# Substitutions in an antibody Fv against antibiotic biosynthesis monooxygenase

The target is antibiotic biosynthesis monooxygenase from a Gammaproteobacteria bacterium.

Target sequence: MAVVLTGYIKVSRSERRVIQQHLAQHIQNTRQEAGCLAFEVNQSAEDDCVFTVFECFKDQAAFESHQARVKVSLWGEISRNAERVYSIETRDAATSVKAL

Starting Fv, numbered sequentially along each chain: VH: EVQLVESGGVLVKPGGSLKLSCAASGFTFSEYLMSWVRQTPEKRLEWVATIGTSGGRAYYTDDVKGRFTVSRDNARNNLFLQMSHLRSEDTGIYYCSRVWSYGESDFWGRGTTLTVSS VL: DIQMTQSPTSLSVSVGETVTITCRISENVYSGLAWYQQKEGKSPQLLVYATDNLEDGVPSRFSGSGSGTQYSLKINSLQSEDFGNYYCQHNLTIRFTFGGGTKVEIK

Co-folded model of the target and the binder:
């Protein structure tokens, strides 16, 4: 069962630039993880302190491995104070990811 | 224009304590993670500690946990390393470095030399 | 911790030769690898970050490559100012680890 996460993070105005500057490595590392099917993070055009998030992992184990890696990563430290508003659901792995 | 200047390295006896300082200028100090890296007499580079941008969380190599404390003063652009229970293996040149986007140390100070010897 | 093996430990080469230094890592670092140069009596200086990105001011004769658990720094047509020590460093986790170093010296 694929795991799909959608939502956003919100950072303080003072952290916005540091978050932007570290985002590329976070995306690159996540997309290279085994079991990462899709990973998108985009700064909101309406509020530059908000970053929309879409993630899809092949199964729960891949999702949990991603979370464990992030916790000890540079991104994990940079984003530790960010407000996270996520919706997580599972989907049939035989169905293609339709997130984009 | 970026400068990192370490100070405080001296000769200390085993078991002693010492505080190193790193003065930063020419950049927005609070936007960077900062690290301490030491170079042994054998020329090996060893990561010692990293501190987050706010100073709220710090990370240490296992060898120094419980003996060393990294801290920062963002108002004064200073990074510190408080060391205790020093051992001869702690001898080396201590560099402060700033850590950027991909985890690279993109600027290094000139270093300060610590010698731990009886 | 992630273990890093840098080879060779030393090289004796002439100006104009091509040099390759290898860094092997105990686990996948997702291209999160940097290279540093340290000349005698100086601080380390960043050459390459994220596998293959040259830091500003680094000559184009330097290049990085690799993926997964094996990475390389290449110096094409080595110049007299390139002698010194070279170190790799991973940054997969915030616990940054360095390779053992490679001394490049004049033959």
């Amino acid at each position: 069962m694929a795991v799909v996460l959608t939502g956003y993070i919100k950072v303080s105005r003072s952290e916005r630039r540091v978050i932007q500057q570290h985002l590329a490595q976070h995306i690159q590392n996540t997309r290279q993880e085994a079991g990462c099917l899709a990973f998108e993070v985009n700064q909101s055009a309406e509020d530059d302190c908000v970053f929309t998030v879409f993630e899809c992992f092949k199964d729960q184990a891949a999702f949990e491995s991603h979370q464990a890696r992030v916790k000890v990563s540079l991104w994990g430290e940079i984003s530790r104070n960010a407000e996270r508003v996520y919706s997580i659901e599972t989907r049939d792995a035989a169905t293609s990811v339709k997130a984009l | 224009e970026v400068q990192l200047v370490e100070s405080g390295g001296v000769l200390v006896k085993p078991g002693g304590s010492l505080k190193l300082s790193c003065a930063a200028s020419g950049f927005t100090f609070s936007e960077y993670l900062m690290s301490w890296v030491r170079q042994t007499p054998e020329k090996r580079l060893e990561w010692v500690a990293t501190i987050g941008t706010s100073g709220g969380r710090a990370y240490y190599t296992d060898d120094v946990k419980g003996r060393f404390t990294v801290s920062r003063d963002n108002a004064r652009n200073n990074l510190f390393l408080q060391m205790s229970h020093l051992r001869s293996e702690d001898t080396g040149i201590y560099y402060c470095s700033r850590v950027w986007s991909y985890g690279e140390s993109d600027f290094w100070g000139r270093g300060t030399t610590l010698t731990v010897s009886s | 911790d992630i273990q890093m093996t840098q080879s060779p430990t030393s090289l004796s080469v002439s100006v104009g030769e091509t040099v390759t230094i290898t860094c092997r890592i105990s686990e996948n670092v997702y291209s999160g690898l940097a290279w540093y140069q340290q000349k005698e009596g100086k601080s380390p200086q960043l050459l390459v970050y994220a596998t293959d990105n040259l830091e500003d001011g680094v000559p184009s004769r330097f290049s990085g490559s690799g993926s997964g658990t094996q990475y390389s720094l290449k110096i094409n047509s080595l110049q007299s100012e390139d002698f010194g020590n070279y170190y790799c460093q991973h940054n997969l986790t915030i616990r940054f680890t360095f390779g053992g170093g490679t001394k490049v010296e004049i033959k």

All structures and outcomes here are computed predictions, judged at the binding interface, and none is measured.

## VH E31L

The first design replaces VH Glu31, a CDR-H1 residue lying against the target's Val18, with leucine. It is predicted to bind far more weakly than the starting Fv, which remains the incumbent.

No reliable placement emerges for the variant. Leucine looks a natural partner for valine, but the target's Arg17 is also nearby, so giving up the negative charge may cost more than any hydrophobic contact returns.

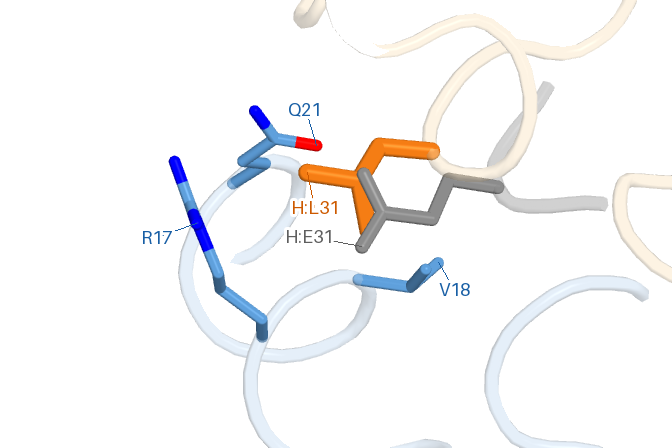
VH E31L near the target's Arg17, Val18 and Gln21, with the old side chain gray, the new one orange and target residues blue. These views use one predicted model apiece and draw its polar contacts as dashes; the description keeps to bonds found in a majority of the models.

## VL S31N

VL Ser31, in CDR-L1, only grazes the target's Gln28 and Gln32. With asparagine in its place, the modelled interface deteriorates, and the serine stays.

The binding mode becomes uncertain. A larger amide may fit awkwardly beside these glutamines, though such faint contacts explain little.

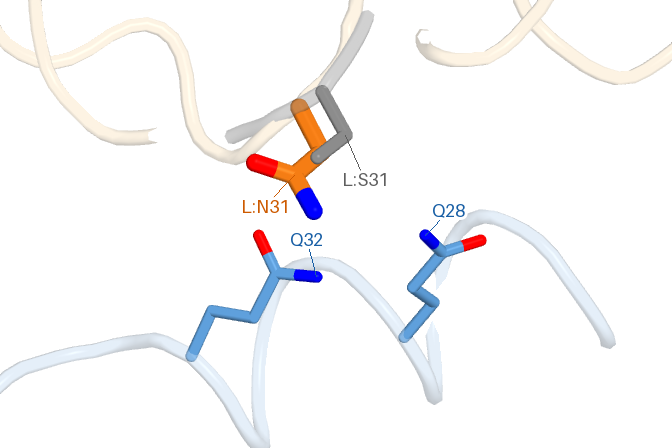
VL S31N beside the target's Gln28 and Gln32.

## VH E31D and VL G32S

This design shortens VH Glu31, the neighbour of the target's Val18, and adds a side chain at VL Gly32, which has no persistent contact in CDR-L1. The modelled interface improves greatly, and the pair becomes part of the new incumbent.

VH Asp31 rests against the target's Arg17 and forms a salt bridge with it, while VL Ser32 hydrogen-bonds to the target's Gln25 and Asn29. Nearby, VL Ser31 gains a hydrogen bond to the target's Gln32, and VL Tyr30 a backbone hydrogen bond to its Gln28. VL Asn91 now bonds to the target's Gln25 through the backbone instead of its side chain. Some packing is lost, that of VL Thr93 on the target's Val72 and of VL Ile94 on its Glu77.

Both substitutions make chemical sense: a carboxylate meets an arginine, and a small hydroxyl meets amides that can donate and accept hydrogen bonds. Since they arrive together, neither can claim the gain alone.

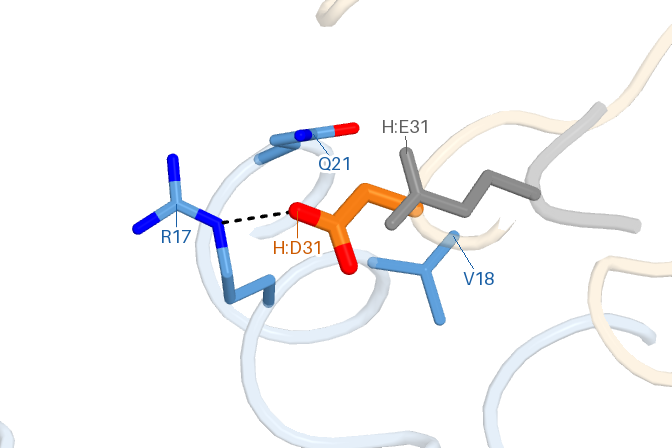
VH E31D with the target's Arg17, Val18 and Gln21.

## VH Y102N

In CDR-H3, VH Tyr102 lies over the target's helical Ala24 and Gln25, and makes a backbone hydrogen bond to the latter. Asparagine here is predicted to bind much more weakly than the incumbent and is not kept.

The Fv no longer settles into a convincing position. Asparagine could in principle keep the backbone bond, so the likelier loss is the broad ring covering the helix.

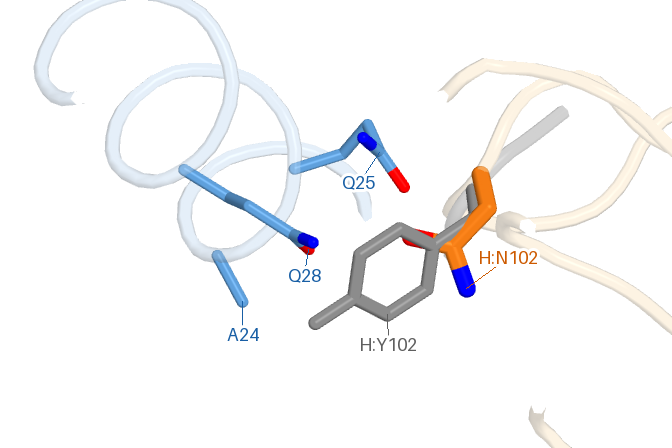
VH Y102N next to the target's Ala24, Gln25 and Gln28.

## VH G103D and VL N91R

VH Gly103, in CDR-H3, brushes the target's His22, Gln25 and Leu74, while VL Asn91, in CDR-L3, makes its backbone hydrogen bond to that same Gln25. Substituting aspartate and arginine, respectively, makes the modelled interface deteriorate sharply. The incumbent stands.

The complex cannot be placed with confidence. Both substitutions add bulk and charge where there may be little room, and either could be responsible.

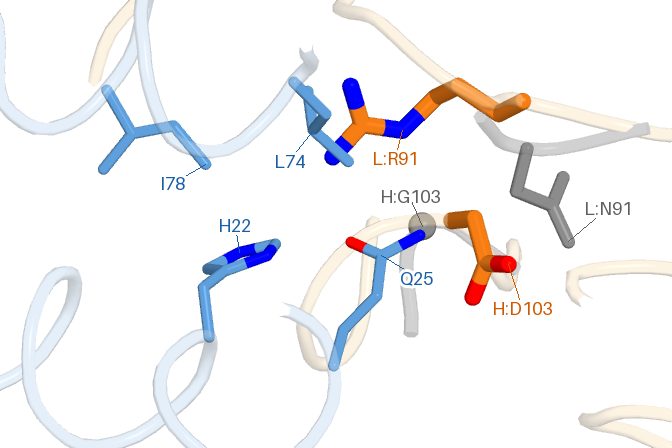
VL N91R and VH G103D overlaid on the earlier design's pose, with the target's His22, Gln25, Leu74 and Ile78.

## VL I94F

VL Ile94, in CDR-L3, sits against the target's Leu74. The phenylalanine variant is predicted to bind far more weakly, so isoleucine is retained.

There is no dependable structure to inspect. Both residues are hydrophobic, which suggests a problem of shape: a rigid ring may not fit where the branched chain does.

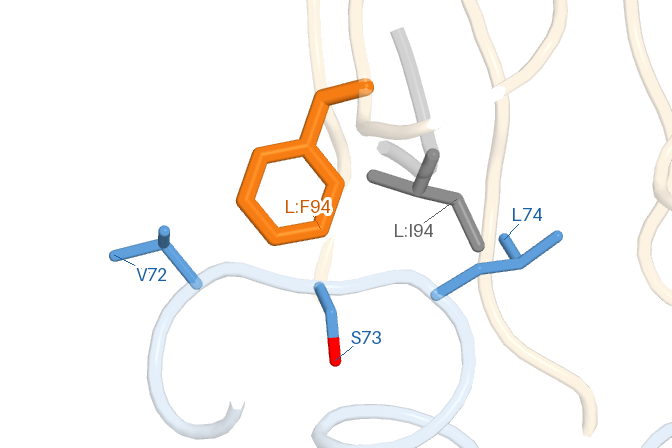
VL I94F near the target's Val72, Ser73 and Leu74.

## VH Y32D and VH S101Q

VH Tyr32, in CDR-H1, makes only glancing contact with the target's Gln21. VH Ser101, in CDR-H3, makes a backbone hydrogen bond to the target's His22. With aspartate and glutamine at these respective positions, the Fv is predicted to bind more tightly, and both are carried forward.

VH Gln101 keeps the backbone bond and adds packing against the target's Gln21, presumably thanks to its longer reach. VH Asp32 stays as peripheral as the tyrosine was. The visible gain is thus at VH 101, but no design separates the two substitutions.

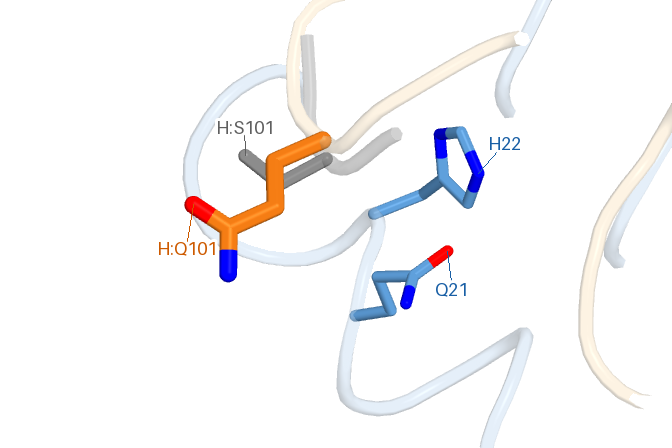
VH S101Q with the target's Gln21 and His22.

## VL F96V

VL Phe96 is another CDR-L3 residue in contact with the target's Leu74. When it shrinks to valine, the modelled interface deteriorates severely, and the incumbent is unchanged.

VL Val96 has no lasting contact with the target, and the main-chain hydrogen bond between VL Leu92 and the target's Leu74 disappears too. The ring probably both reaches the leucine and helps hold the loop in position against it.

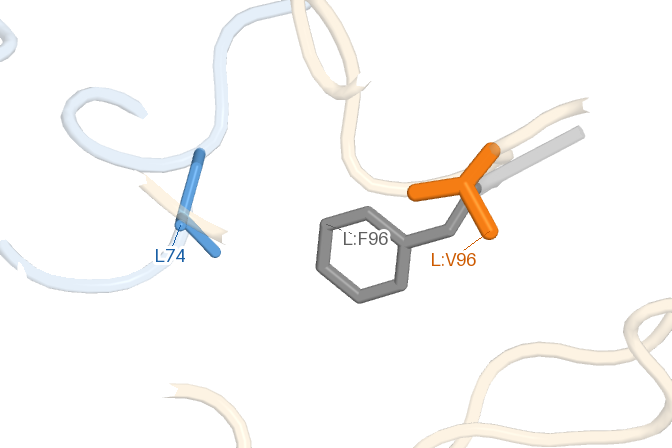
VL F96V and the target's Leu74.

## VH V99A and VH Y102V

Two CDR-H3 side chains get smaller: VH Val99, which just reaches the target's His22, and VH Tyr102, which covers its Ala24 and Gln25. This design is predicted to bind much more weakly and is set aside.

Its orientation on the target is unresolved. The result agrees with VH Y102N in suggesting that a smaller residue, polar or not, cannot replace the ring, although VH V99A may share the blame.

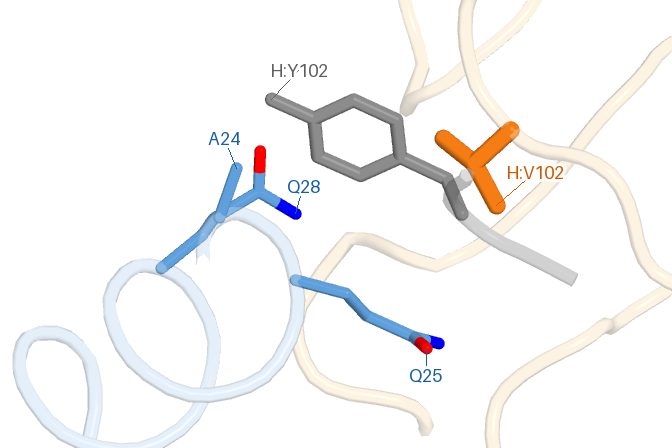
VH Y102V superimposed on the earlier design's pose, with the target's Ala24, Gln25 and Gln28.

## VH T53K and VL L92I

VH Thr53, in CDR-H2, contacts the target's Val18, and VL Leu92, in CDR-L3, shares a main-chain hydrogen bond with the target's Leu74. Lysine at the first and isoleucine at the second bring a large deterioration in the modelled interface, so neither is adopted.

No trustworthy pose results. A long cation is an unlikely partner for valine, and branching close to the backbone could disturb the VL hydrogen bond, but the two effects cannot be told apart.

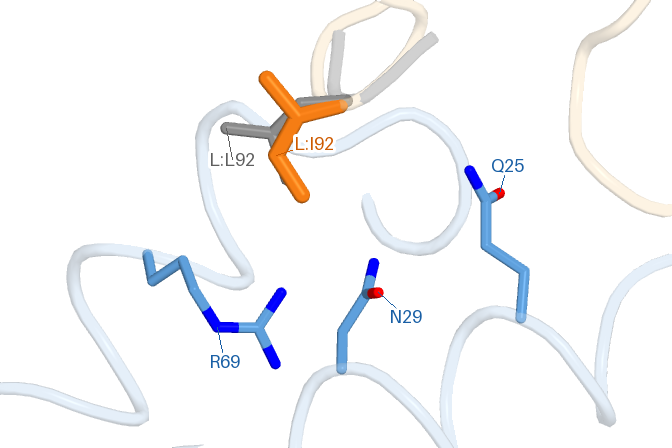
VL L92I near the target's Gln25, Asn29 and Arg69.

## VL N91G and VL I94V

Here CDR-L3 is trimmed at VL Asn91, whose backbone bonds to the target's Gln25, and at VL Ile94, which touches its Leu74. The pair is predicted to bind far more weakly than the incumbent, which holds its place.

The docking is left in doubt. Glycine may loosen the loop, and valine offers the leucine less surface. Alongside VL I94F, this hints at a close fit for isoleucine, though valine is never tried alone.

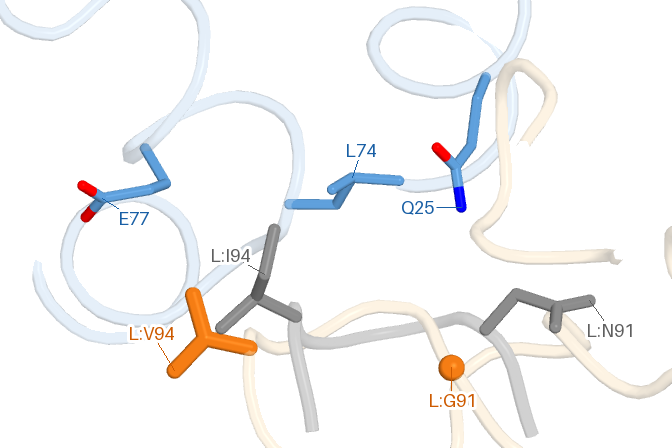
VL I94V and N91G laid over the earlier design's pose, with the target's Gln25, Leu74 and Glu77.

## VL Y30D and VL S31N

In CDR-L1, VL Tyr30 spreads across the target's Asn29, Gln32, Glu33 and Arg69, and VL Ser31 hydrogen-bonds to that Gln32. With aspartate and asparagine in their places, the modelled interface deteriorates steeply, and both are dropped.

No clear binding mode survives. Aspartate might have paired with the target's Arg69, but it removes the ring and brings a like charge near the target's Glu33. VL S31N, already unfavorable alone, may add to the loss.

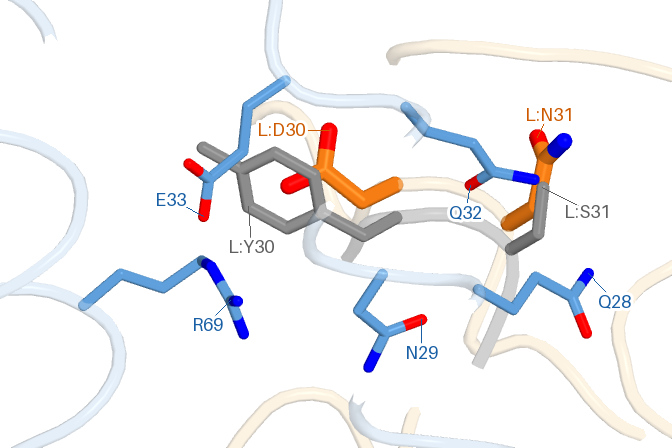
VL Y30D and S31N with the target's Gln28, Asn29, Gln32, Glu33 and Arg69.

## VL Y30N

This time only VL Tyr30 changes, exchanging the ring that spans the target's Asn29, Gln32, Glu33 and Arg69 for a neutral amide. Again the Fv is predicted to bind much more weakly, and tyrosine stays.

The placement is once more unreliable. Since no charge is introduced and VL Ser31 is intact, lost aromatic surface is the simplest explanation common to both designs.

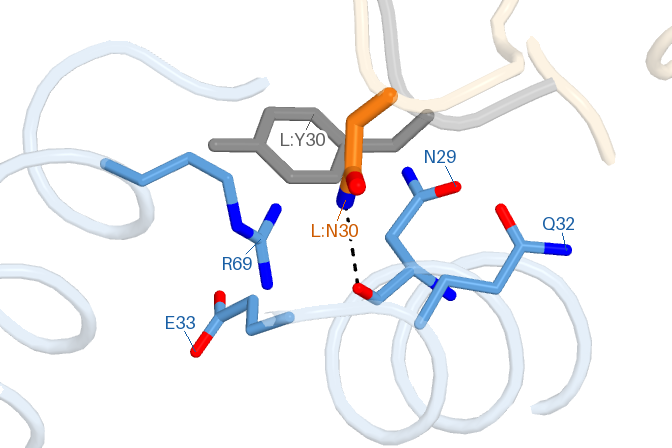
VL Y30N beside the target's Asn29, Gln32, Glu33 and Arg69.

## VL L92Y

VL Leu92 engages the target through its main-chain hydrogen bond with Leu74. With tyrosine here the modelled interface improves, giving a new incumbent.

VL Tyr92 preserves that bond, lies against the target's Arg69 and Ser73, and hydrogen-bonds to the backbone of the arginine. A long ring with a polar tip seems able to use surface that leucine leaves unengaged. As this is a single substitution, the gain belongs to it.

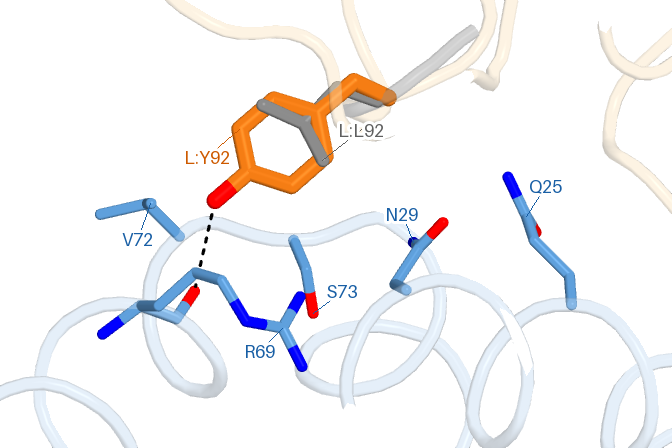
VL L92Y among the target's Gln25, Asn29, Arg69, Val72 and Ser73.

## VH Y59D

VH Tyr59, in CDR-H2, both rests on the target's Glu77 and hydrogen-bonds to it. The aspartate variant is predicted to bind far more weakly and does not displace the incumbent.

VH Asp59 makes no sustained target contact. VH Arg57 gains packing against the glutamate, evidently without making up the loss. Aspartate is probably too short, and it replaces a hydrogen-bond donor with a charge that the glutamate repels.

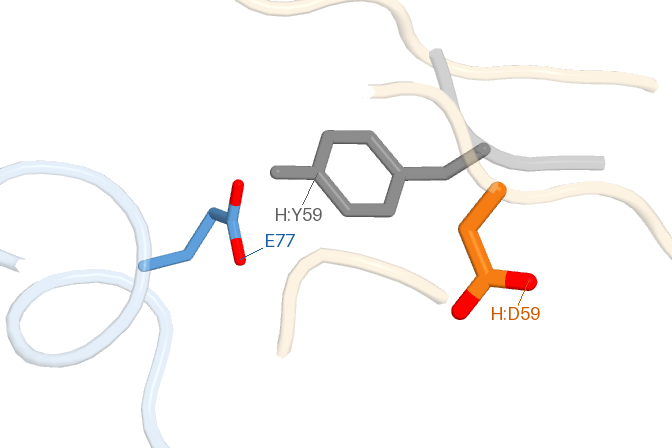
VH Y59D and the target's Glu77.

## The best design

The best design carries VH E31D, Y32D and S101Q with VL G32S and L92Y. Its interface is modelled with confidence, and it is predicted to bind far more tightly than the starting Fv.

Final sequence: VH: EVQLVESGGVLVKPGGSLKLSCAASGFTFSDDLMSWVRQTPEKRLEWVATIGTSGGRAYYTDDVKGRFTVSRDNARNNLFLQMSHLRSEDTGIYYCSRVWQYGESDFWGRGTTLTVSS VL: DIQMTQSPTSLSVSVGETVTITCRISENVYSSLAWYQQKEGKSPQLLVYATDNLEDGVPSRFSGSGSGTQYSLKINSLQSEDFGNYYCQHNYTIRFTFGGGTKVEIK

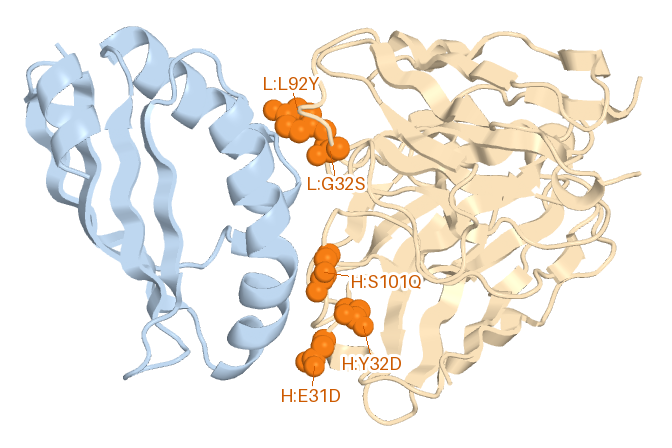
The whole final complex, with the target pale blue, the Fv pale orange and side chains that differ from the start as orange spheres.

## What this target wants from a binder

Along the target's helical stretch from Arg17 to Gln32, the predictions favor polar partners mixed with aromatic cover. The preferred combination has a short acid at VH 31 for Arg17, glutamine at VH 101 beside VH Trp100 for Gln21, and serines at VL 31 and 32 for Gln32, Gln25 and Asn29. Of these, VH Asp31, VH Gln101 and VL Ser32 are supported only as parts of pairs. Tyrosines at VH 102 and VL 30 supply the broad contact.

Around the target's Leu74, the predictions favor well-fitted hydrophobic residues, VL Ile94 and Phe96. Tyrosine suits VL 92, where it reaches the target's Arg69 and Ser73, and VH 59, where it bonds to the target's Glu77, which also forms a salt bridge with VH Arg57.

The predictions argue against shrinking the aromatics at VH 59, VH 102, VL 30 or VL 96, and against leucine at VH 31, asparagine at VL 31 or phenylalanine at VL 94. Adding charged bulk at VH 53, VH 103 or VL 91 also looks unfavorable, though each is seen only alongside another substitution.